# Side-chain changes in a minibinder against a GatB/YqeY domain protein

The surface this binder covers is almost entirely helical: a patch of leucine and tyrosine side chains bordered by glutamates, lysines and arginines. It belongs to a GatB/YqeY domain-containing protein from Pseudomonadota.

Target sequence: MLRDDINNAVKEAMKAKDERKLSTLRMVNSTLKNADIAARGEGKPPLTDSDVLAVLQKMIKQRQESVELYEKGGRAELAAGEREEIAVISAYLPKQMSDDEVKTAISAAVTETGAAGMKDMGKVIAVLKAKYTGQMDFAKASALVKAALSG

Starting binder, 92 residues: SSPVEEKKLRDFREIIREGEESEGKLSEEQVDALLAGAFFLMRMGQRKEAEKIIRILLKKLSDEELEKVRKKLAAEQNGEDFEKVLEKVRRQ

All structures and binding effects here are computed, not measured, and may be mistaken. Each design is made from the current lead, initially the starting binder, and compared with it. Residues belong to the binder unless marked as the target's.

## Valine in place of Asp11, lysine in place of Asn78

Asp11 in helix 1 rests against target Leu78, while Asn78 in helix 5 hydrogen-bonds to target Glu65. Predicted affinity falls sharply, and the changes are dropped. The model finds no reliable placement for this binder. Disrupted bonding to target Glu65 is a plausible cause, but either change could be responsible.

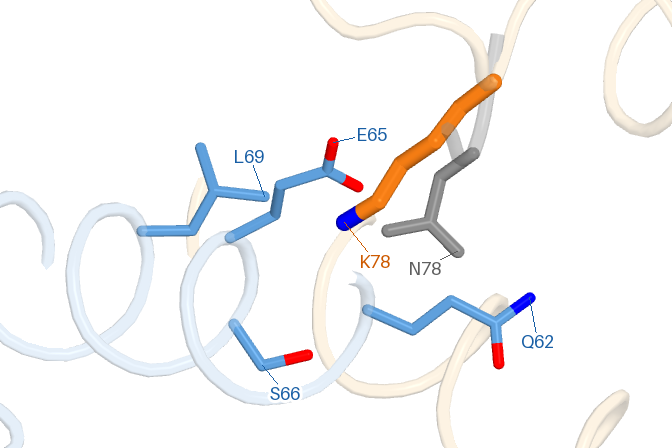
Lysine in place of Asn78 near target Gln62, Glu65, Ser66 and Leu69, with the old side chain gray, the new one orange and target residues blue. Each close-up shows one of several predicted models, with close polar atoms joined by dashes; only those that persist from model to model count as bonds in the text.

## Alanine in place of Asp32, serine in place of Glu76

Asp32 in helix 2 touches target Leu69 and Lys72; Glu76, in a loop, lies beside the like-charged target Glu65 and Glu68. This design is predicted to bind much more tightly and becomes the current lead. Ala32 keeps the same neighbors, and Ser76 hydrogen-bonds to target Glu65. Elsewhere, Glu28 forms a salt bridge with target Lys72, Met44 reaches target Met27, and Gln77 gains a backbone hydrogen bond to target Gln62. Trading repulsion for a hydrogen bond probably contributes, though neither change is tested alone.

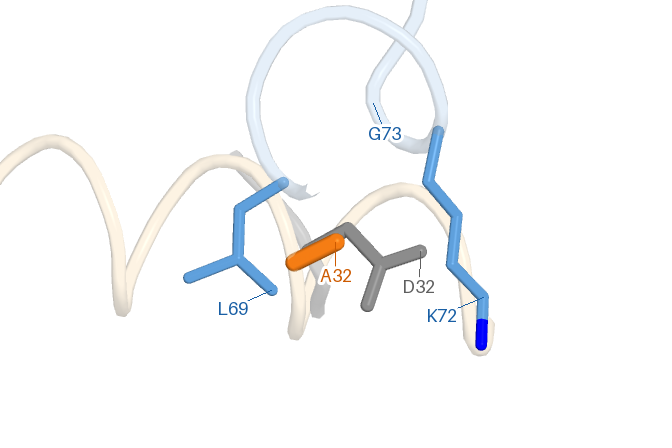
Alanine in place of Asp32, with target Leu69, Lys72 and Gly73.

## Tyrosine in place of Phe12, phenylalanine in place of Gly37

Phe12 in helix 1 lies against target Tyr70 and Leu78; Gly37 in helix 2 just grazes that tyrosine. Predicted binding is essentially unchanged, and neither change is kept. Both new rings contact these two target residues, and Tyr12 hydrogen-bonds to the tyrosine. Asp11 now sits near target Glu77, which may offset any gain.

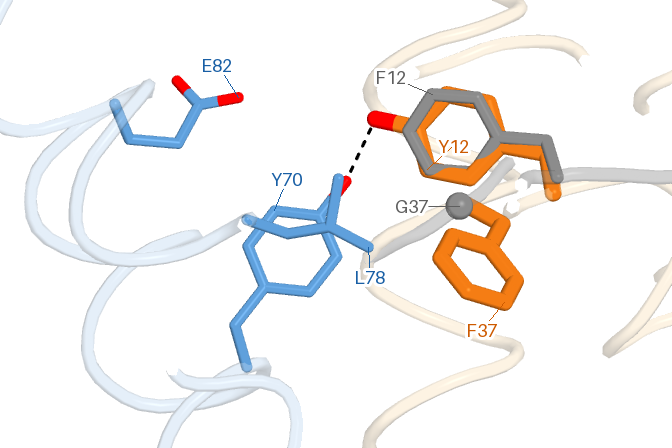
Tyrosine in place of Phe12 and phenylalanine in place of Gly37, with target Tyr70, Leu78 and Glu82.

## Glutamine in place of Glu29

Glu29 in helix 2 only brushes target Lys72 and Gly73. Predicted affinity holds level, so the current lead stands. Gln29 settles against target Gly73, and the Glu28 salt bridge disappears, suggesting that this bridge is dispensable.

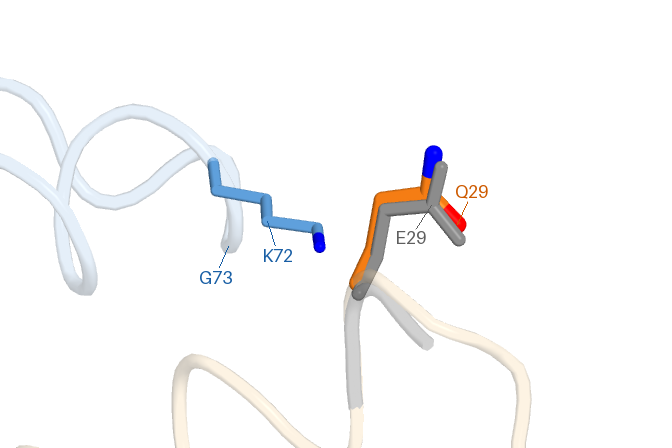
Glutamine in place of Glu29, beside target Lys72 and Gly73.

## Leucine in place of Ala33, glutamate in place of Ala36

In helix 2, Ala33 lightly touches target Leu69, Gly73 and Arg75, and Ala36 sits against target Leu69 and Tyr70. The result is a much poorer predicted binder and is set aside. Leu33 contacts target Tyr70, Gly73 and Arg75, and Glu36 hydrogen-bonds to target Ser66, but Phe12, Glu28 and Met44 lose contacts. Added bulk may wedge the helices apart, and burying a charge is generally costly.

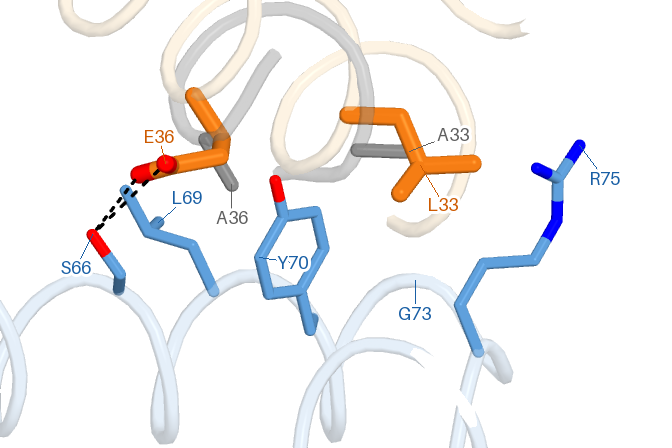
Leucine in place of Ala33 and glutamate in place of Ala36, with target Ser66, Leu69, Tyr70, Gly73 and Arg75.

## Histidine in place of Ser76

Ser76 hydrogen-bonds to target Glu65. The change is expected to hurt, so serine stays. His76 loses that bond and only skims target Gln62, while Lys8 approaches the like-charged target Arg20. A small hydroxyl group seems to suit this spot better than a ring.

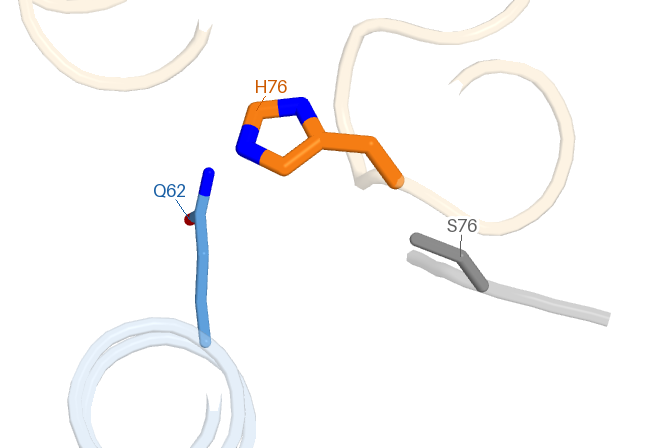
Histidine in place of Ser76 near target Gln62, with the old binder laid onto the new pose.

## Tyrosine in place of Glu29, leucine in place of Asp81

Glu29 has only glancing contact with target Lys72 and Gly73; Asp81 in helix 5 has no lasting target partner. Predicted binding is greatly reduced, and both changes are discarded. Tyr29 leans on those two target residues, Leu81 stays out of the interface, and Met44 leaves target Met27. The contacts do not explain so large a loss.

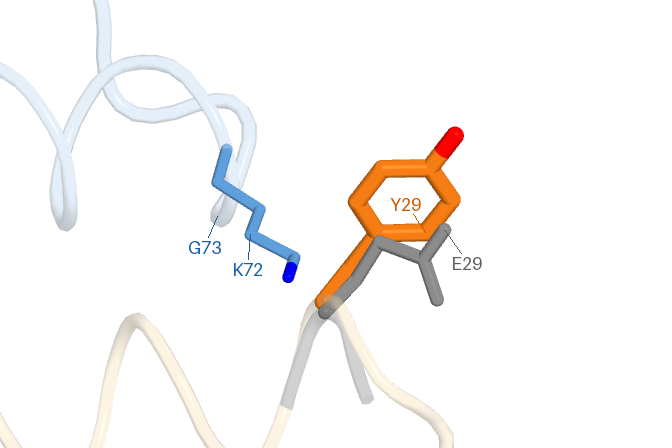
Tyrosine in place of Glu29, with target Lys72 and Gly73.

## Leucine in place of Phe12, tryptophan in place of Gln77

Phe12 touches target Tyr70 and Leu78. The loop residue Gln77 lies along target Lys61, Gln62 and Glu65, making backbone hydrogen bonds to the latter two. Predicted affinity is about the same, and the current lead remains. Leu12 retains only target Tyr70, and Trp77 has no persistent contact. A benefit at one position might mask a cost at the other, but the contacts do not show this.

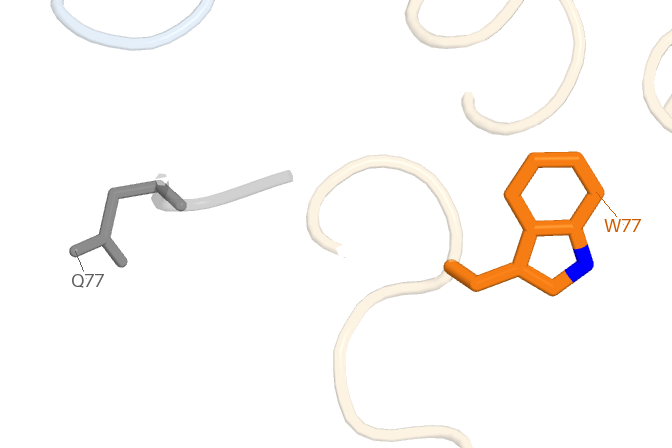
Tryptophan in place of Gln77, with the old binder overlaid on the new pose.

## Phenylalanine in place of Met44, serine in place of Asp81

Met44 in helix 2 meets target Met27, whereas Asp81 makes no regular contact. This design is predicted to bind more weakly and is not kept. Neither new residue engages the target consistently. Phe39 and Arg43 gain contacts as Phe12, Glu28 and Ala32 lose some, perhaps because a rigid ring cannot fit as flexible methionine does, although Ser81 may also contribute.

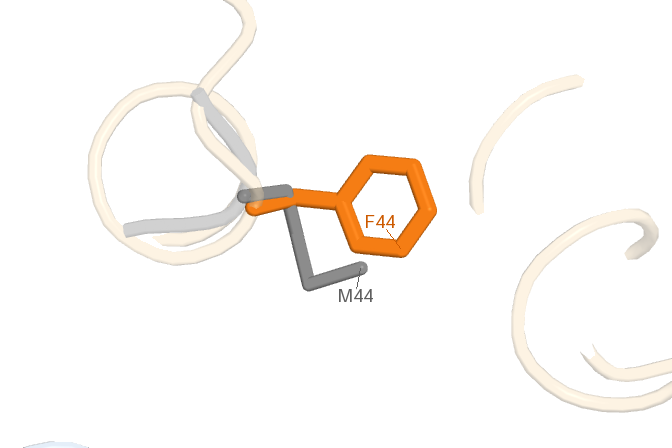
Phenylalanine in place of Met44, with the old binder superimposed on the new pose.

## Leucine in place of Ala36

Ala36 nestles against target Leu69 and Tyr70. Predicted affinity falls steeply, and alanine is retained. No dependable bound arrangement emerges. Since leucine suits a nonpolar patch chemically, size is the likely problem, consistent with the earlier design carrying glutamate here.

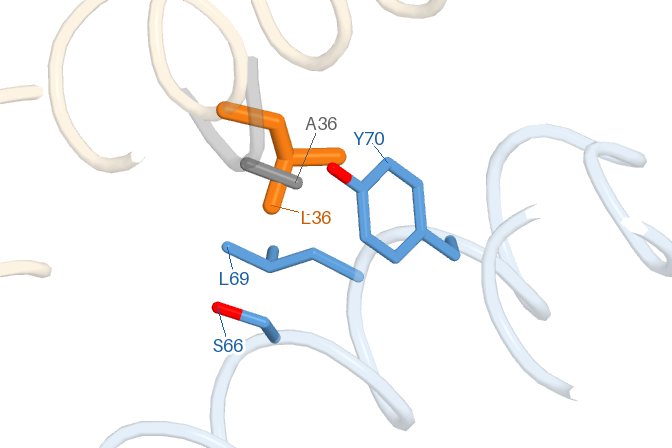
Leucine in place of Ala36, with target Ser66, Leu69 and Tyr70.

## Lysine in place of Arg43

Arg43 in helix 2 lies against target Met27 and the like-charged Arg63, and forms a salt bridge with target Glu82. The change is expected to hurt considerably and is rejected. Lys43 keeps the bridge but no longer rests on target Arg63, though it remains near that charge. Met44 loses target Met27, and Gln77 its bond to target Gln62. Charge alone appears insufficient; arginine's flat guanidinium group may supply packing that lysine cannot.

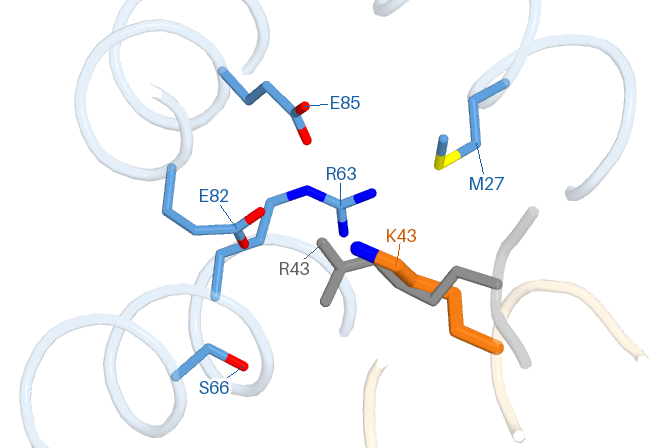
Lysine in place of Arg43, with target Met27, Arg63, Ser66, Glu82 and Glu85.

## Phenylalanine in place of Gln77

Gln77 contacts target Lys61, Gln62 and Glu65. The design is a far poorer predicted binder, so glutamine stays. Phe77 finds no stable partner, and the salt bridges from Glu18 to target Arg75 and from Glu28 to target Lys72 vanish. The loop may have lost an anchor, yet tryptophan also disengaged here without a net penalty when paired with Leu12, so that explanation is tentative.

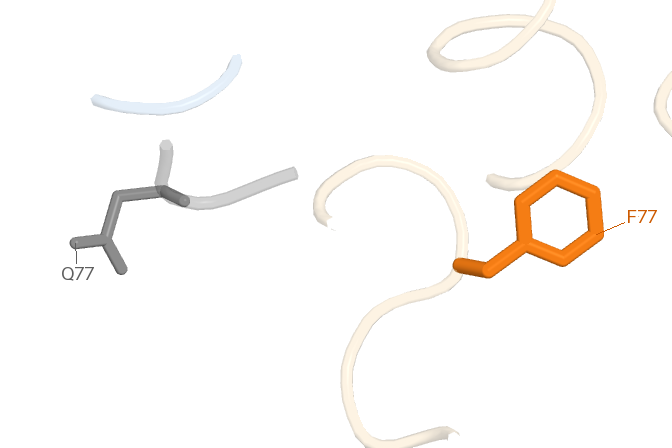
Phenylalanine in place of Gln77, with the old binder laid over the new pose.

## Isoleucine in place of Phe12

The Phe12 ring rests on target Tyr70 and Leu78. Predicted binding is improved, and this design becomes the current lead. Ile12 only grazes those residues, while Lys8 now lies against target Leu78 and Asp11 nears target Glu77. A smaller, branched side chain may let helix 1 seat better, though the contacts give no clear reason.

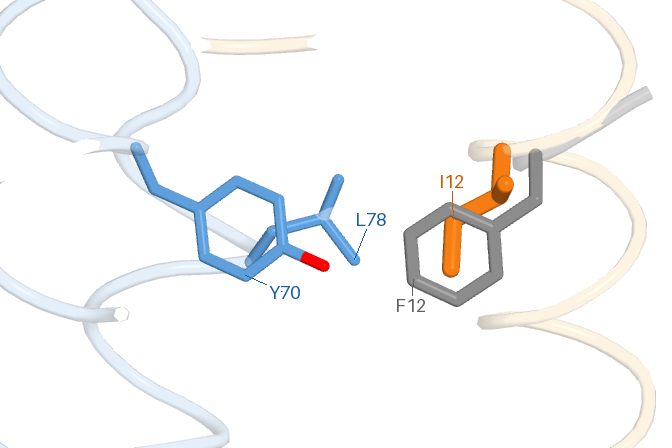
Isoleucine in place of Phe12, with target Tyr70 and Leu78.

## Leucine in place of Glu29

Glu29 still skims target Lys72 and Gly73. Predicted affinity falls, and the change is dropped. Leu29 contacts target Gly73, Leu35 replaces Ala32 against target Leu69, and the Glu28 bridge breaks. Together with the glutamine and tyrosine designs, this suggests that the position prefers a flexible polar side chain.

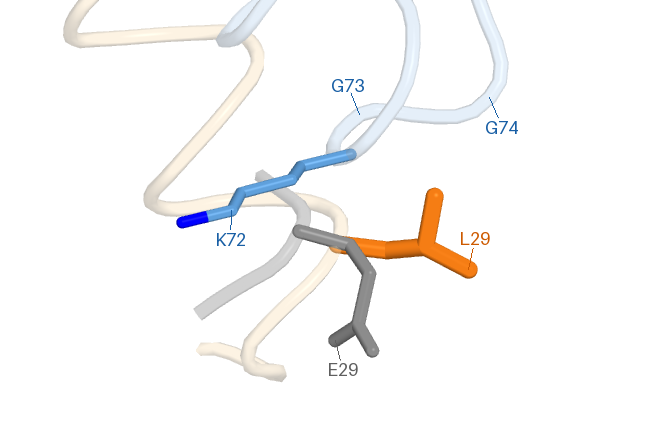
Leucine in place of Glu29, with target Lys72, Gly73 and Gly74.

## Valine in place of Ile12

Ile12 makes faint contact with target Tyr70 and Leu78. Predicted binding is effectively unchanged, and isoleucine stays. Val12 brushes only the tyrosine, suggesting that extensive contact is unnecessary here.

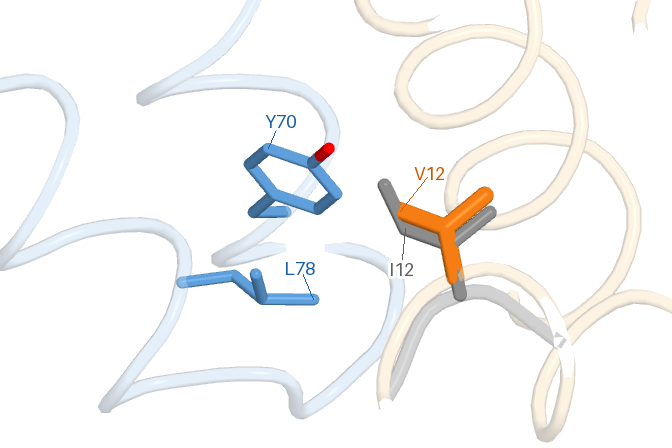
Valine in place of Ile12, beside target Tyr70 and Leu78.

## Asparagine in place of Ser2, aspartate in place of Glu28

Ser2, in the opening loop, scarcely reaches target Glu19 and Ser23; Glu28 in helix 2 pairs with target Lys72. Predicted affinity hardly moves, leaving the current lead in place. Asn2 hydrogen-bonds to the backbone and side chain of target Glu19, while the shorter Asp28 loses the salt bridge. These peripheral effects may cancel, or both may be small.

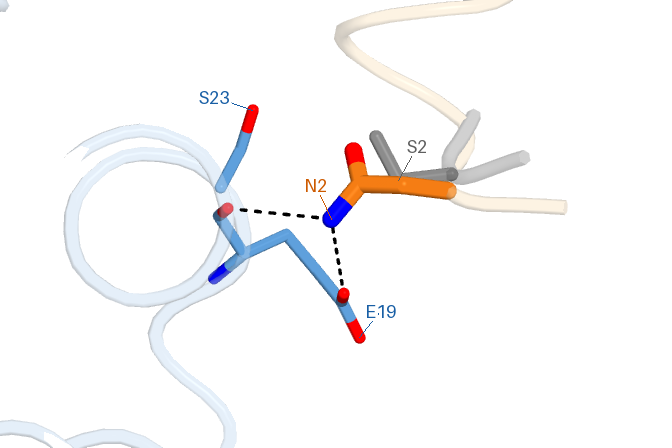
Asparagine in place of Ser2, with target Glu19 and Ser23.

## Serine in place of Ala38, aspartate in place of Phe40

In helix 2, Ala38 has no sustained target contact, and Phe40 lightly touches target Tyr70 and Glu82. The design is predicted to bind about equally well and is not adopted. Ser38 remains unengaged. Asp40 hydrogen-bonds to target Tyr70 but sits near the negative charge of target Glu82, possibly an even trade.

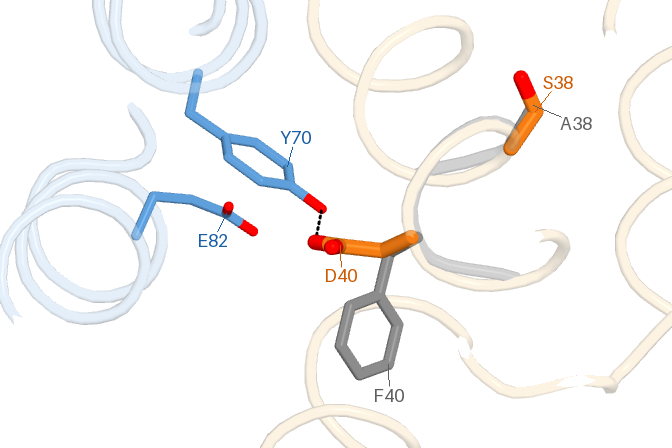
Serine in place of Ala38 and aspartate in place of Phe40, with target Tyr70 and Glu82.

## Methionine in place of Ala32, glutamine in place of Asn78

Ala32 contacts target Leu69 and Lys72, and Asn78 hydrogen-bonds to target Gln62 and Glu65. Predicted binding is roughly unchanged, and neither change is carried forward. Met32 keeps the same neighbors, and Gln78 still bonds to both partners, although its backbone bond and the Ser76 bond to target Glu65 are lost. Position 32 apparently has room to spare, and retaining an amide probably preserves much of the role of position 78.

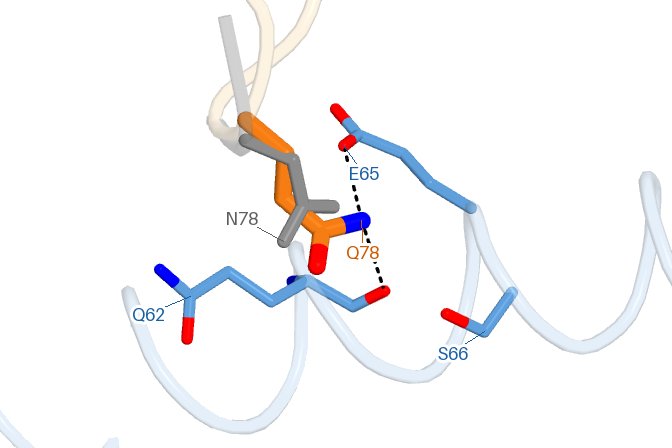
Glutamine in place of Asn78, with target Gln62, Glu65 and Ser66.

## Isoleucine in place of Phe12, alanine in place of Asp32, serine in place of Glu76

The best design overall carries these three changes. It is predicted to bind much more tightly than the starting binder, and its interface is modelled with confidence.

Final sequence: SSPVEEKKLRDIREIIREGEESEGKLSEEQVAALLAGAFFLMRMGQRKEAEKIIRILLKKLSDEELEKVRKKLAASQNGEDFEKVLEKVRRQ

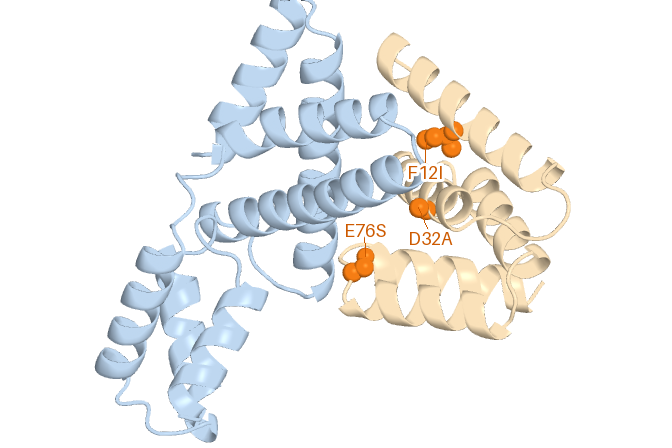
The final complex, with the target pale blue, the binder pale orange and the side chains that differ from the start as orange spheres.

## What this target wants from a binder

The predictions favor a helix lying close against target Leu69 and Tyr70, with a small alanine at binder position 36, flanked by Phe39 and a nonpolar residue at 32. Further along, they favor arginine at 43, spanning target Met27, Arg63 and Glu82, and probably methionine at 44.

Around target Gln62 and Glu65, they favor neutral hydrogen-bonding residues: serine at 76, glutamine at 77 and an amide at 78. In helix 1, isoleucine or valine is preferred to phenylalanine at 12, while Lys7, Lys8 and Glu18 meet opposite charges on the target, though their contributions are untested.

The predictions argue against bulk at 36, lysine at 43, histidine or probably an acid at 76, phenylalanine at 77 and large nonpolar side chains at 29. On this surface, an added contact does not by itself raise predicted affinity.